Substitutions in an antibody Fv against a peptidyl-prolyl cis-trans isomerase

An arginine stands out at this site on the target, a peptidyl-prolyl cis-trans isomerase. It sits in a loop rich in glycine and proline, near a pocket of aromatic side chains. All structures and outcomes here are computational predictions, untested by experiment.

Target sequence: MSVQLPTATGSFGDKPEISFPTPNAPEGLQVEVLEQGTGDTVEVGQTIVVNYLGQSWGGGVFDNSWDRGQTISFPIGVGMVIGGWDEGLPGKQIGSRVLLSIPPELGYGPRGVPQAGIGPNATLVFVVDIVGVE

Starting Fv: VH: QVQLQQSGGGLVQPGGSMKIFCAASGFKFFFIFSDWVRQSPEKGLEWVAEIVLIIFRLETYYAESVKGRFTITRDDSKSRMSLQMNSLRAEDTGIYYCSGDHMFHDYWGQGTTVTVSS VL: DIQLTQTPLSLPVSLGDQASISCRSSQSLDDDDGDNNLHWYLQKPGQSPKLLIYKASERESGVPDRFSGSGSGTDFTLKISSVEAEDLGVYFCSQSSEYMTFGGGTKLEIK

Modelled complex:
Amino acid sequence: MSVQLPTATGSFGDKPEISFPTPNAPEGLQVEVLEQGTGDTVEVGQTIVVNYLGQSWGGGVFDNSWDRGQTISFPIGVGMVIGGWDEGLPGKQIGSRVLLSIPPELGYGPRGVPQAGIGPNATLVFVVDIVGVE
Amino acid sequence: QVQLQQSGGGLVQPGGSMKIFCAASGFKFFFIFSDWVRQSPEKGLEWVAEIVLIIFRLETYYAESVKGRFTITRDDSKSRMSLQMNSLRAEDTGIYYCSGDHMFHDYWGQGTTVTVSS
Amino acid sequence: DIQLTQTPLSLPVSLGDQASISCRSSQSLDDDDGDNNLHWYLQKPGQSPKLLIYKASERESGVPDRFSGSGSGTDFTLKISSVEAEDLGVYFCSQSSEYMTFGGGTKLEIK
């Protein structure tokens, strides 16, 4: 039995809309390459440039780069982002659109960040476009 | 192994200012949550301020009792967090702890005493 | 604000006694996934607080099995099956459904 993961509209570069197949999130980190890029492989320690959209499983969008009109950049794999990004993004090729289903232990745990719209023990879903490396 | 080491503190007059520090050793500061919690005989443990890593950026939150007077900052290049405390009041007196959370493990500093008295 | 009320405020015991500490929340601490956002800390004399129990019943790594947590909704209990000298100190419950708040504490001390 395969795990049912969300779907996302659009292609690499487009702001996606996420549709959830069930009310219950899968266990553990789930990583799906929605669109395979052809660039270099992302390595731990590189500063990558991304567009992203994030929302709680079955919930609303709590953050995205498209509405701000600007990509973000950060070193990957070195503890500067939540664990689900650090585990899910290394090894992907630049130009890929990646879907991440991030369990609470690789996100914000039992605390959540209610002030930012992230509830306790939330499974987080991200669509991440890897635009480049700086 | 990660350890939190605190510094600063001491006696200050009402209306004065003070900055206290918390340094991590063993790793860079990569906690998802970084907090200041204070303790007094009258109020027990009281959350003061928090820096949270929201995906890639740091967001700050404050208890209502300190909002506008205290500023929490974190400098990952120095593996250090600080709390700037302005317009101090007697009710701010207490032991201030820094804490961090990493993968269900709490880390706490040893505590720094701040005394606000005439 | 979610208020946490601990009872008793002081709990004198002899070594080897069972101890029981209560924490009551002004609001339910159950989340949408059925977990309870209630945690227990121990502060030993002269030390900073340390996490003992998270999510009402889960022991933190290195915590002896004489400590157990239970409860749901608004009523939570920490039990120590046989008190040892190293267990003395002040116990705090804490919640994480909103901004962190703490109970007033329960001092476990020798008679």
């Amino acid at each position: 039995m395969s795990v049912q993961l969300p779907t996302a509209t659009g292609s690499f570069g487009d702001k996606p809309e996420i549709s959830f197949p069930t009310p219950n999130a899968p266990e553990g980190l789930q990583v799906e390459v929605l669109e395979q890029g052809t660039g270099d492989t992302v390595e731990v320690g590189q500063t990558i440039v991304v567009n992203y959209l994030g929302q709680s499983w079955g919930g609303g969008v709590f953050d995205n780069s498209w509405d701000r009109g600007q990509t973000i950049s950060f070193p990957i794999g070195v503890g500067m982002v939540i664990g689900g990004w650090d585990e899910g993004l290394p090894g992907k090729q630049i130009g890929s659109r990646v879907l991440l289903s991030i369990p609470p232990e690789l996100g914000y745990g039992p605390r959540g960040v209610p002030q930012a719209g992230i509830g306790p023990n939330a499974t987080l879903v991200f669509v991440v476009d890897i635009v480049g490396v700086e | 192994q990660v350890q939190l080491q605190q510094s600063g503190g001491g006696l200050v007059q009402p209306g004065g200012s003070m900055k206290i520090f918390c340094a991590a050793s063993g790793f860079k500061f990569f906690f998802i949550f970084s907090d200041w919690v204070r303790q007094s005989p009258e109020k027990g443990l009281e959350w003061v301020a928090e820096i949270v890593l929201i995906i890639f950026r740091l967001e700050t939150y404050y208890a209502e009792s300190v909002k506008g007077r205290f500023t929490i900052t974190r400098d990952d290049s120095k593996s250090r967090m600080s709390l700037q405390m302005n317009s101090l009041r007697a009710e701010d007196t207490g032991i201030y702890y820094c804490s961090g959370d990493h993968m269900f493990h709490d880390y706490w500093g040893q505590g720094t005493t701040v005394t606000v008295s005439s | 604000d979610i208020q946490l009320t601990q009872t008793p405020l002081s709990l004198p015991v002899s070594l080897g006694d069972q101890a029981s500490i209560s924490c009551r929340s002004s609001q339910s601490l159950d989340d949408d996934d059925g977990d309870n956002n209630l945690h227990w800390y121990l502060q030993k004399p002269g030390q900073s607080p340390k996490l003992l129990i998270y999510k009402a019943s889960e022991r933190e790594s290195g915590v002896p099995d004489r400590f157990s947590g239970s409860g749901s909704g608004t009523d939570f209990t920490l039990k120590i099956s046989s008190v040892e000298a190293e267990d003395l100190g002040v116990y705090f419950c804490s919640q994480s459904s909103e901004y962190m708040t703490f109970g007033g504490g329960t001092k476990l001390e020798i008679k």

Binder residues are marked HC (heavy chain) or LC (light chain), and unmarked residues belong to the target. Numbering is sequential along each chain. At the start, the arginine, R111, forms salt bridges with HC D35 and HC E50, while HC I55 reaches in among Y52, W85 and F126.

1. Introduced into the starting design, HC L53P produces a predicted loss in binding. This CDR-H2 leucine rests against V81 and hydrogen-bonds to Y108 through its backbone, whereas proline holds no stable contact. The pose shifts: HC I55 leaves Y52 and D63 and picks up I82, and HC I32 leaves Y108. Proline's constrained backbone may distort the loop that enters the pocket.

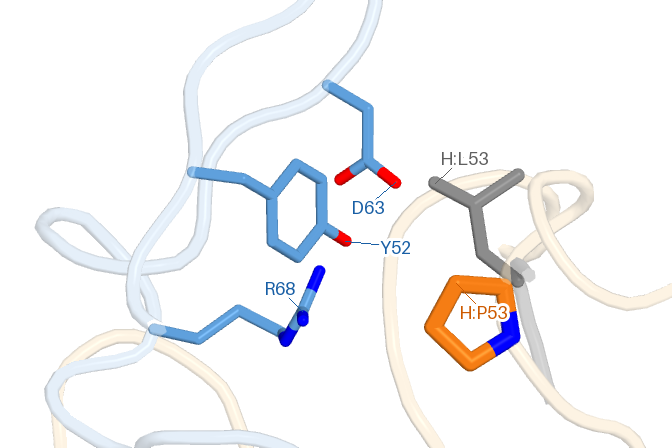
HC L53P near Y52, D63 and R68, with the old binder laid onto the new pose, the old side chain gray, the new one orange and target residues blue. Each close-up shows one of several predicted models, with close polar atoms joined by dashes; only those that persist from model to model count as bonds in the text.

2. HC H102R + HC M103D: probably a better binder, by prediction. Neither original CDR-H3 residue holds a steady contact. The arginine now lies along G79, hydrogen-bonds to the backbone of G79 and V81, and forms a salt bridge with D86, while the aspartate only grazes E105 and L106. A long cationic side chain suits exposed carbonyls beside an acid, though its contribution is not isolated here. The pair is carried forward.

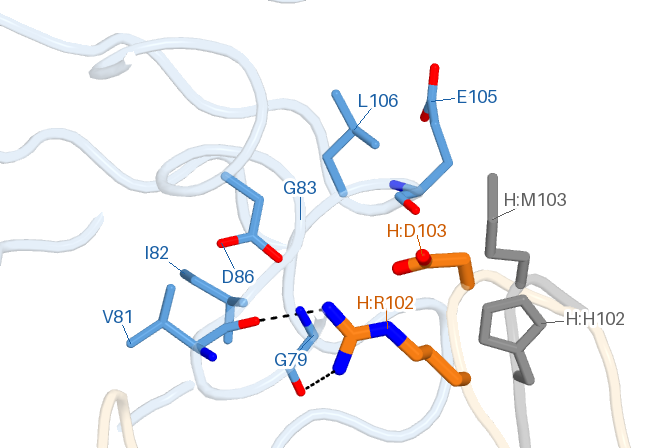
HC H102R + HC M103D with G79, V81, D86, E105 and L106.

3. With HC F29G, the binder is expected to bind much as before. The CDR-H1 phenylalanine has no lasting contact to lose. Glycine brushes V78 and G79, and neighbouring HC F30 gains a backbone-to-backbone hydrogen bond with G79, but this brings no evident benefit. The substitution is not kept.

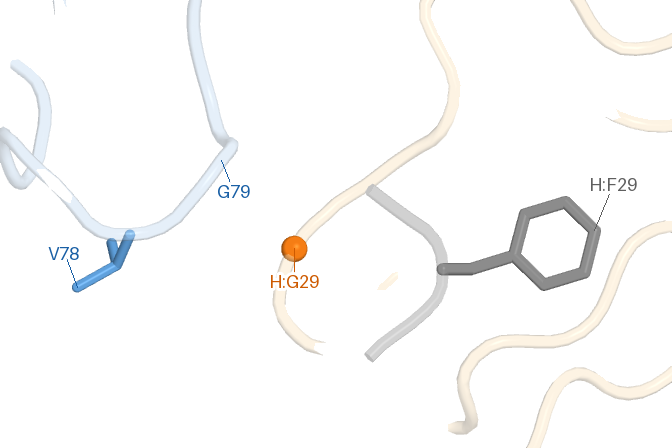
HC F29G beside V78 and G79, with the old binder laid onto the new pose.

4. Against the target, HC F30W makes for an essentially unchanged binder in the model. Phenylalanine and tryptophan both just skim G79, so the larger ring appears to find no additional surface. Phenylalanine stays.

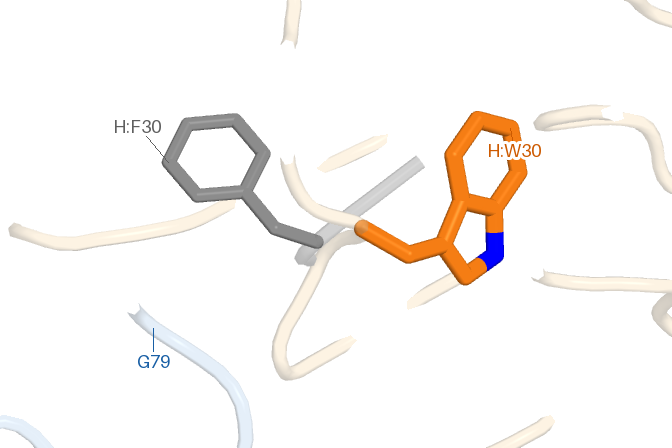
HC F30W next to G79.

5. The binder carrying LC Y54W roughly matches the best design so far in predicted binding. At this framework position, tyrosine's faint contact with P110 becomes fuller packing, and HC F104 gains a contact with P104. Aromatic rings generally sit well against proline, but the extra contact yields no clear return and is not taken forward.

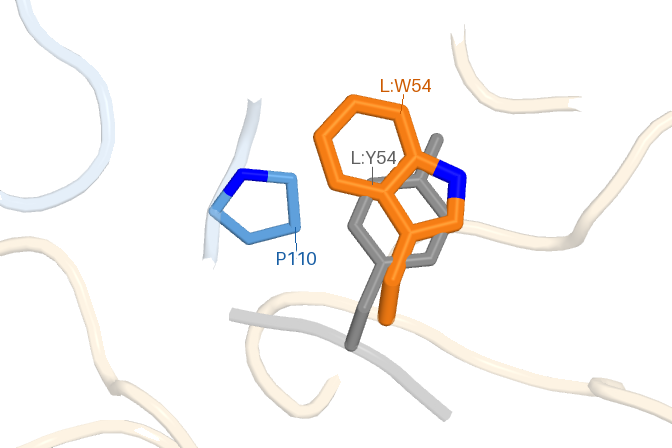
LC Y54W next to P110.

6. Where HC I54M is made, computed affinity is preserved. Isoleucine in CDR-H2 touches V113, and the longer, flexible methionine also reaches Y108, A116 and I118. Meanwhile HC I55 loses contact with D63. The wider hydrophobic reach may be offset by that loss or by the cost of ordering methionine, and isoleucine is retained.

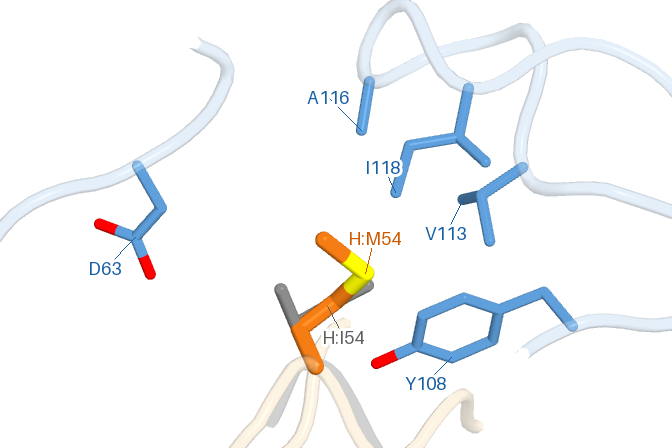
HC I54M with D63, Y108, V113, A116 and I118.

7. Introduced into the best design so far, HC D35S produces no net change in predicted binding. Serine gives up the CDR-H1 aspartate's salt bridge to R111 and makes no steady contact itself, while LC Y99 gains contact with Q115. The bridge seems dispensable here, perhaps because HC E50 also pairs with R111. The aspartate stays.

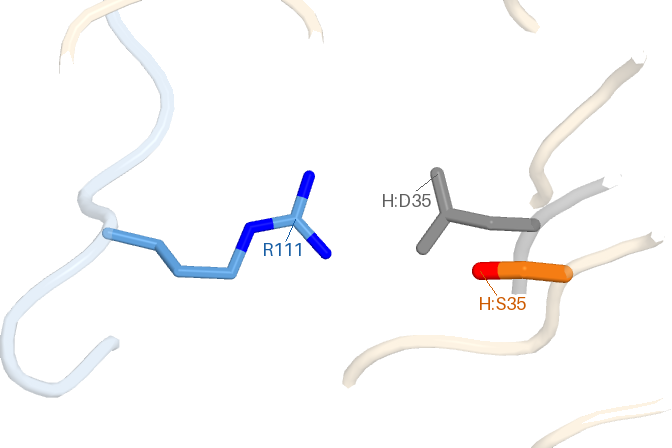
HC D35S near R111.

8. HC L53H: predicted to be a far worse binder. Leucine's contact with V81 and its backbone hydrogen bond to Y108 give way to glancing contacts with M80 and Y108, and HC I55 loses D63. A flat, polar ring probably fits this nonpolar spot poorly. As with proline, the disturbance extends to the isoleucine in the pocket, suggesting that leucine helps seat CDR-H2.

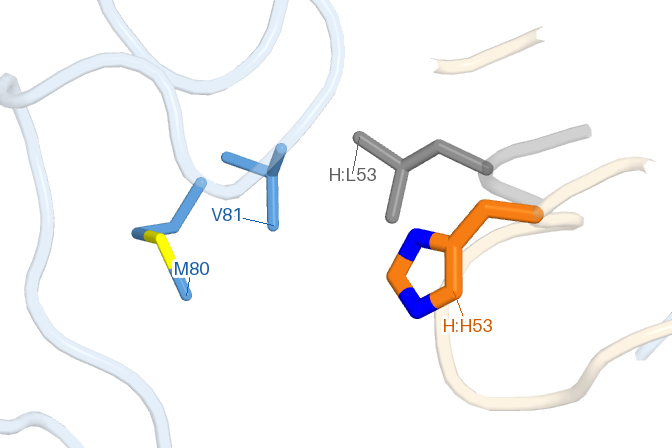
HC L53H beside M80 and V81.

9. With LC D31E, the modelled binder may well bind just as before. The CDR-L1 aspartate hydrogen-bonds to N121, and the longer glutamate lies against P120 instead. Charge is conserved, and neither contact appears decisive at this edge of the site. The substitution is set aside.

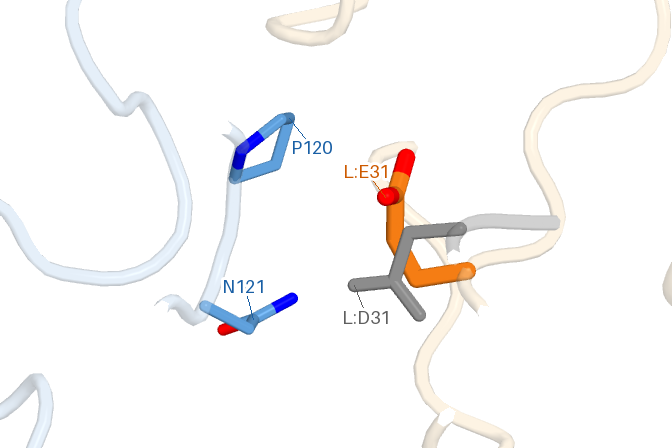
LC D31E with P120 and N121.

10. Against the target, HC I32M + LC S96D makes for a much weaker predicted binder. Methionine keeps the CDR-H1 isoleucine's contacts with I82 and Y108. In CDR-L3, aspartate stays against R111 but loses serine's hydrogen bond to the P110 backbone. The HC D35 salt bridge to R111 disappears, as do the contacts of HC L53 with V81 and HC I55 with D63, although LC Y99 gains Q115. Another acid may crowd those already around R111, or methionine may unsettle the neighbouring loop; the step cannot separate these possibilities.

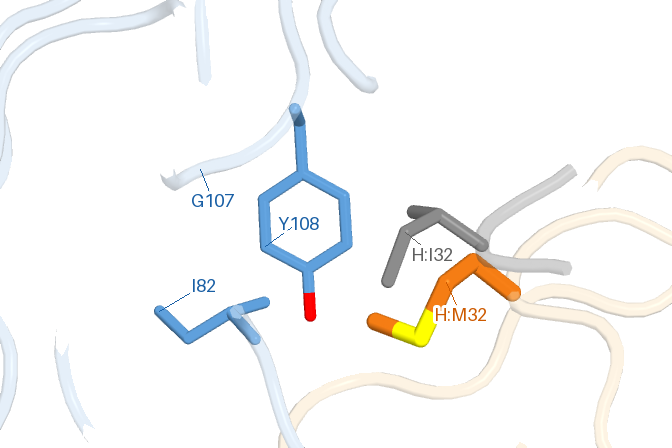
HC I32M with I82, G107 and Y108.

11. The binder carrying HC F104L outperforms the best design so far in computed binding. The CDR-H3 phenylalanine contacts E105, G109 and P110, and leucine keeps E105 and P110 without G109. The contacts do not explain the gain, though a smaller side chain may fit more easily. Leucine is carried forward.

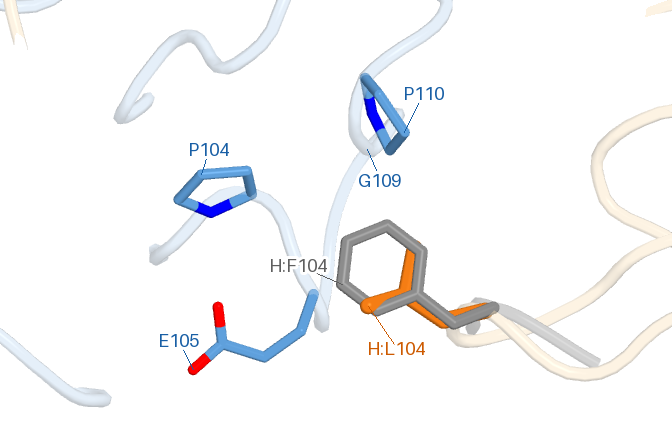
HC F104L with P104, E105, G109 and P110.

12. Where HC R57K + LC S96F is made, predicted affinity holds about level. The CDR-H2 arginine forms a salt bridge with D63 but also sits near the like charge of R68, and lysine engages neither. Phenylalanine stays against R111 without serine's hydrogen bond to P110. The effects may each be small or may cancel, and neither substitution is kept.

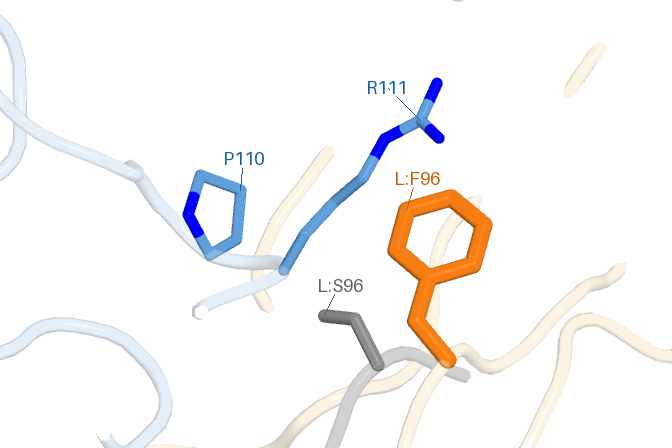
LC S96F beside P110 and R111.

13. Introduced into the best design so far, HC F56G + HC D103N produces little net change in modelled binding. Removing the CDR-H2 ring reduces its contact with I72 to a trace, and asparagine skims G83, E105 and L106 just as aspartate does. HC I55 gains I82 but loses its backbone hydrogen bond to Y108. Neither the ring nor the charge appears essential, at least in this combination, which is not retained.

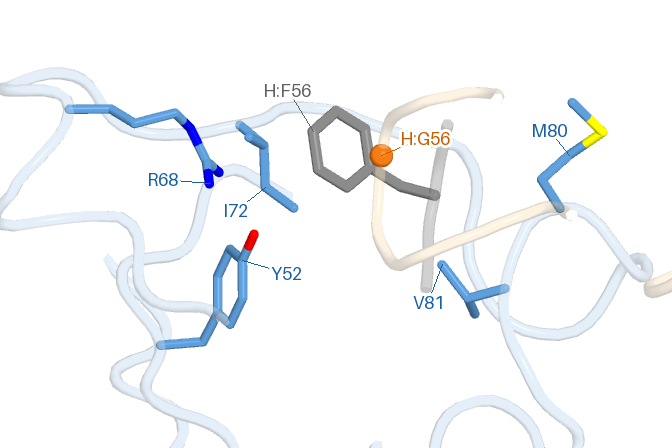
HC F56G with Y52, R68, I72, M80 and V81.

14. LC S96W: probably a better binder, as computed. Tryptophan trades serine's hydrogen bond to the P110 backbone for packing against both P110 and R111, while LC N37 loses a hydrogen bond to N121. A broad indole can cover both a proline ring and an arginine side chain, which may explain the gain. Aspartate and phenylalanine, each tried with another substitution, contact only R111. Tryptophan is carried forward.

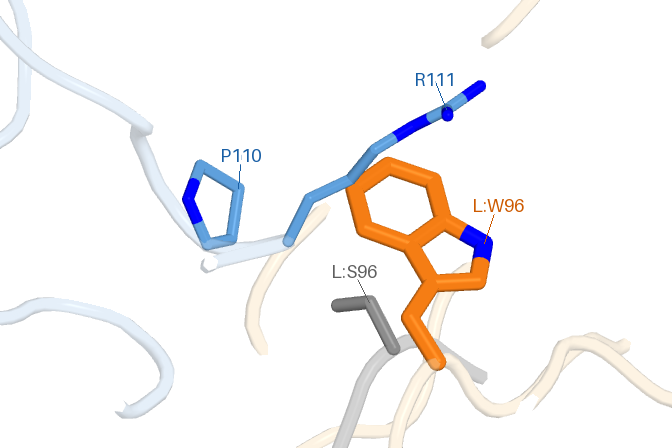
LC S96W against P110 and R111.

15. With HC F30A + HC F56T, the binder is predicted to bind more avidly. Alanine settles against G79, which phenylalanine only grazes, and threonine contacts F74 where the ring met I72. LC E98 also gains contact with Q115. Smaller side chains may let the loops sit closer, although glycine at HC 56 brought no gain in its own pairing. The credit cannot be divided, and both substitutions are kept.

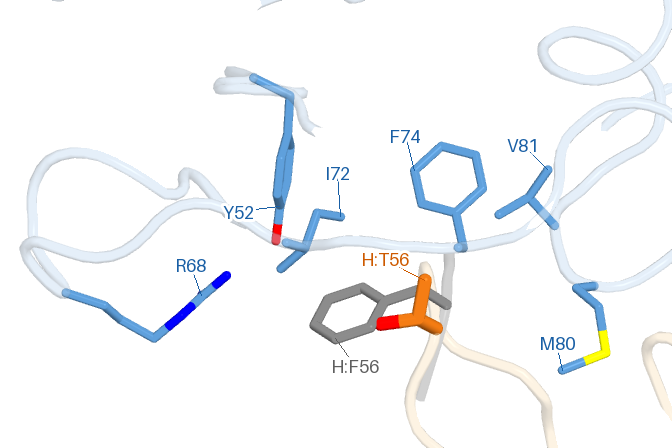
HC F56T with Y52, R68, I72, F74, M80 and V81.

16. Against the target, LC M100W makes for a binder of about the same predicted strength. Both methionine and tryptophan at this CDR-L3 position have only marginal contact with R111, so the added bulk seems to go unused. LC N37 regains its hydrogen bond to N121 without evident benefit. Methionine stays.

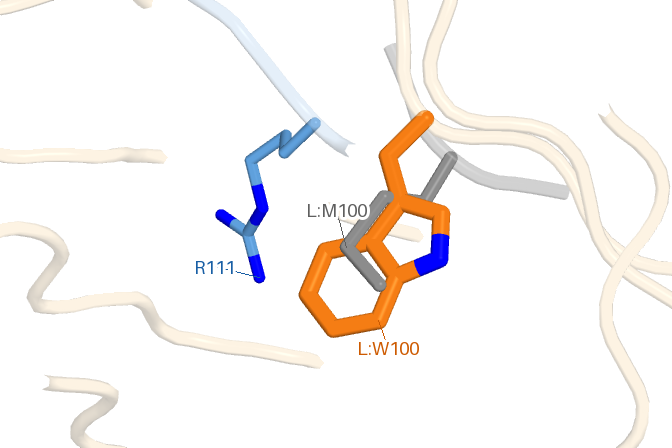
LC M100W near R111.

The best design overall comes from step 15 and carries HC F30A + HC F56T + HC H102R + HC M103D + HC F104L + LC S96W. It is predicted to bind far better than the start, and its interface is modelled with confidence.

Final Fv: VH: QVQLQQSGGGLVQPGGSMKIFCAASGFKFAFIFSDWVRQSPEKGLEWVAEIVLIITRLETYYAESVKGRFTITRDDSKSRMSLQMNSLRAEDTGIYYCSGDRDLHDYWGQGTTVTVSS VL: DIQLTQTPLSLPVSLGDQASISCRSSQSLDDDDGDNNLHWYLQKPGQSPKLLIYKASERESGVPDRFSGSGSGTDFTLKISSVEAEDLGVYFCSQWSEYMTFGGGTKLEIK

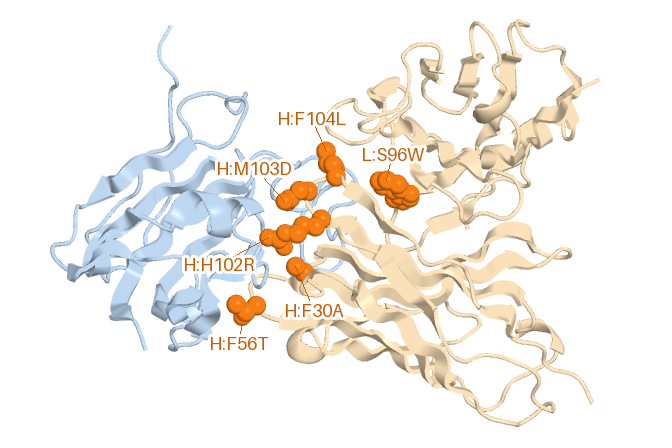
The whole final complex, with the target pale blue, the binder pale orange and side chains that differ from the start as orange spheres.

The predictions favor a hydrophobic CDR-H2, with HC I55 among Y52, W85 and F126, and both HC L53 and HC I55 hydrogen-bonded to Y108 through their backbones. Nonpolar HC I32, HC F33 and HC V52 cover the neighbouring surface formed by I82, Y108 and V113. Around P110 and R111, the favored arrangement is tryptophan at LC 96, leucine at HC 104 and an acidic partner such as HC E50. Arginine at HC 102, adopted with aspartate at HC 103, reaches D86 and the V81 backbone. Alanine at HC 30 and threonine at HC 56 are favored as a pair.

The predictions argue against proline or histidine at HC 53, and against combining methionine at HC 32 with aspartate at LC 96. They offer little reward for tryptophan at HC 30, LC 54 or LC 100, so added bulk is favored only where it has a matching surface to cover.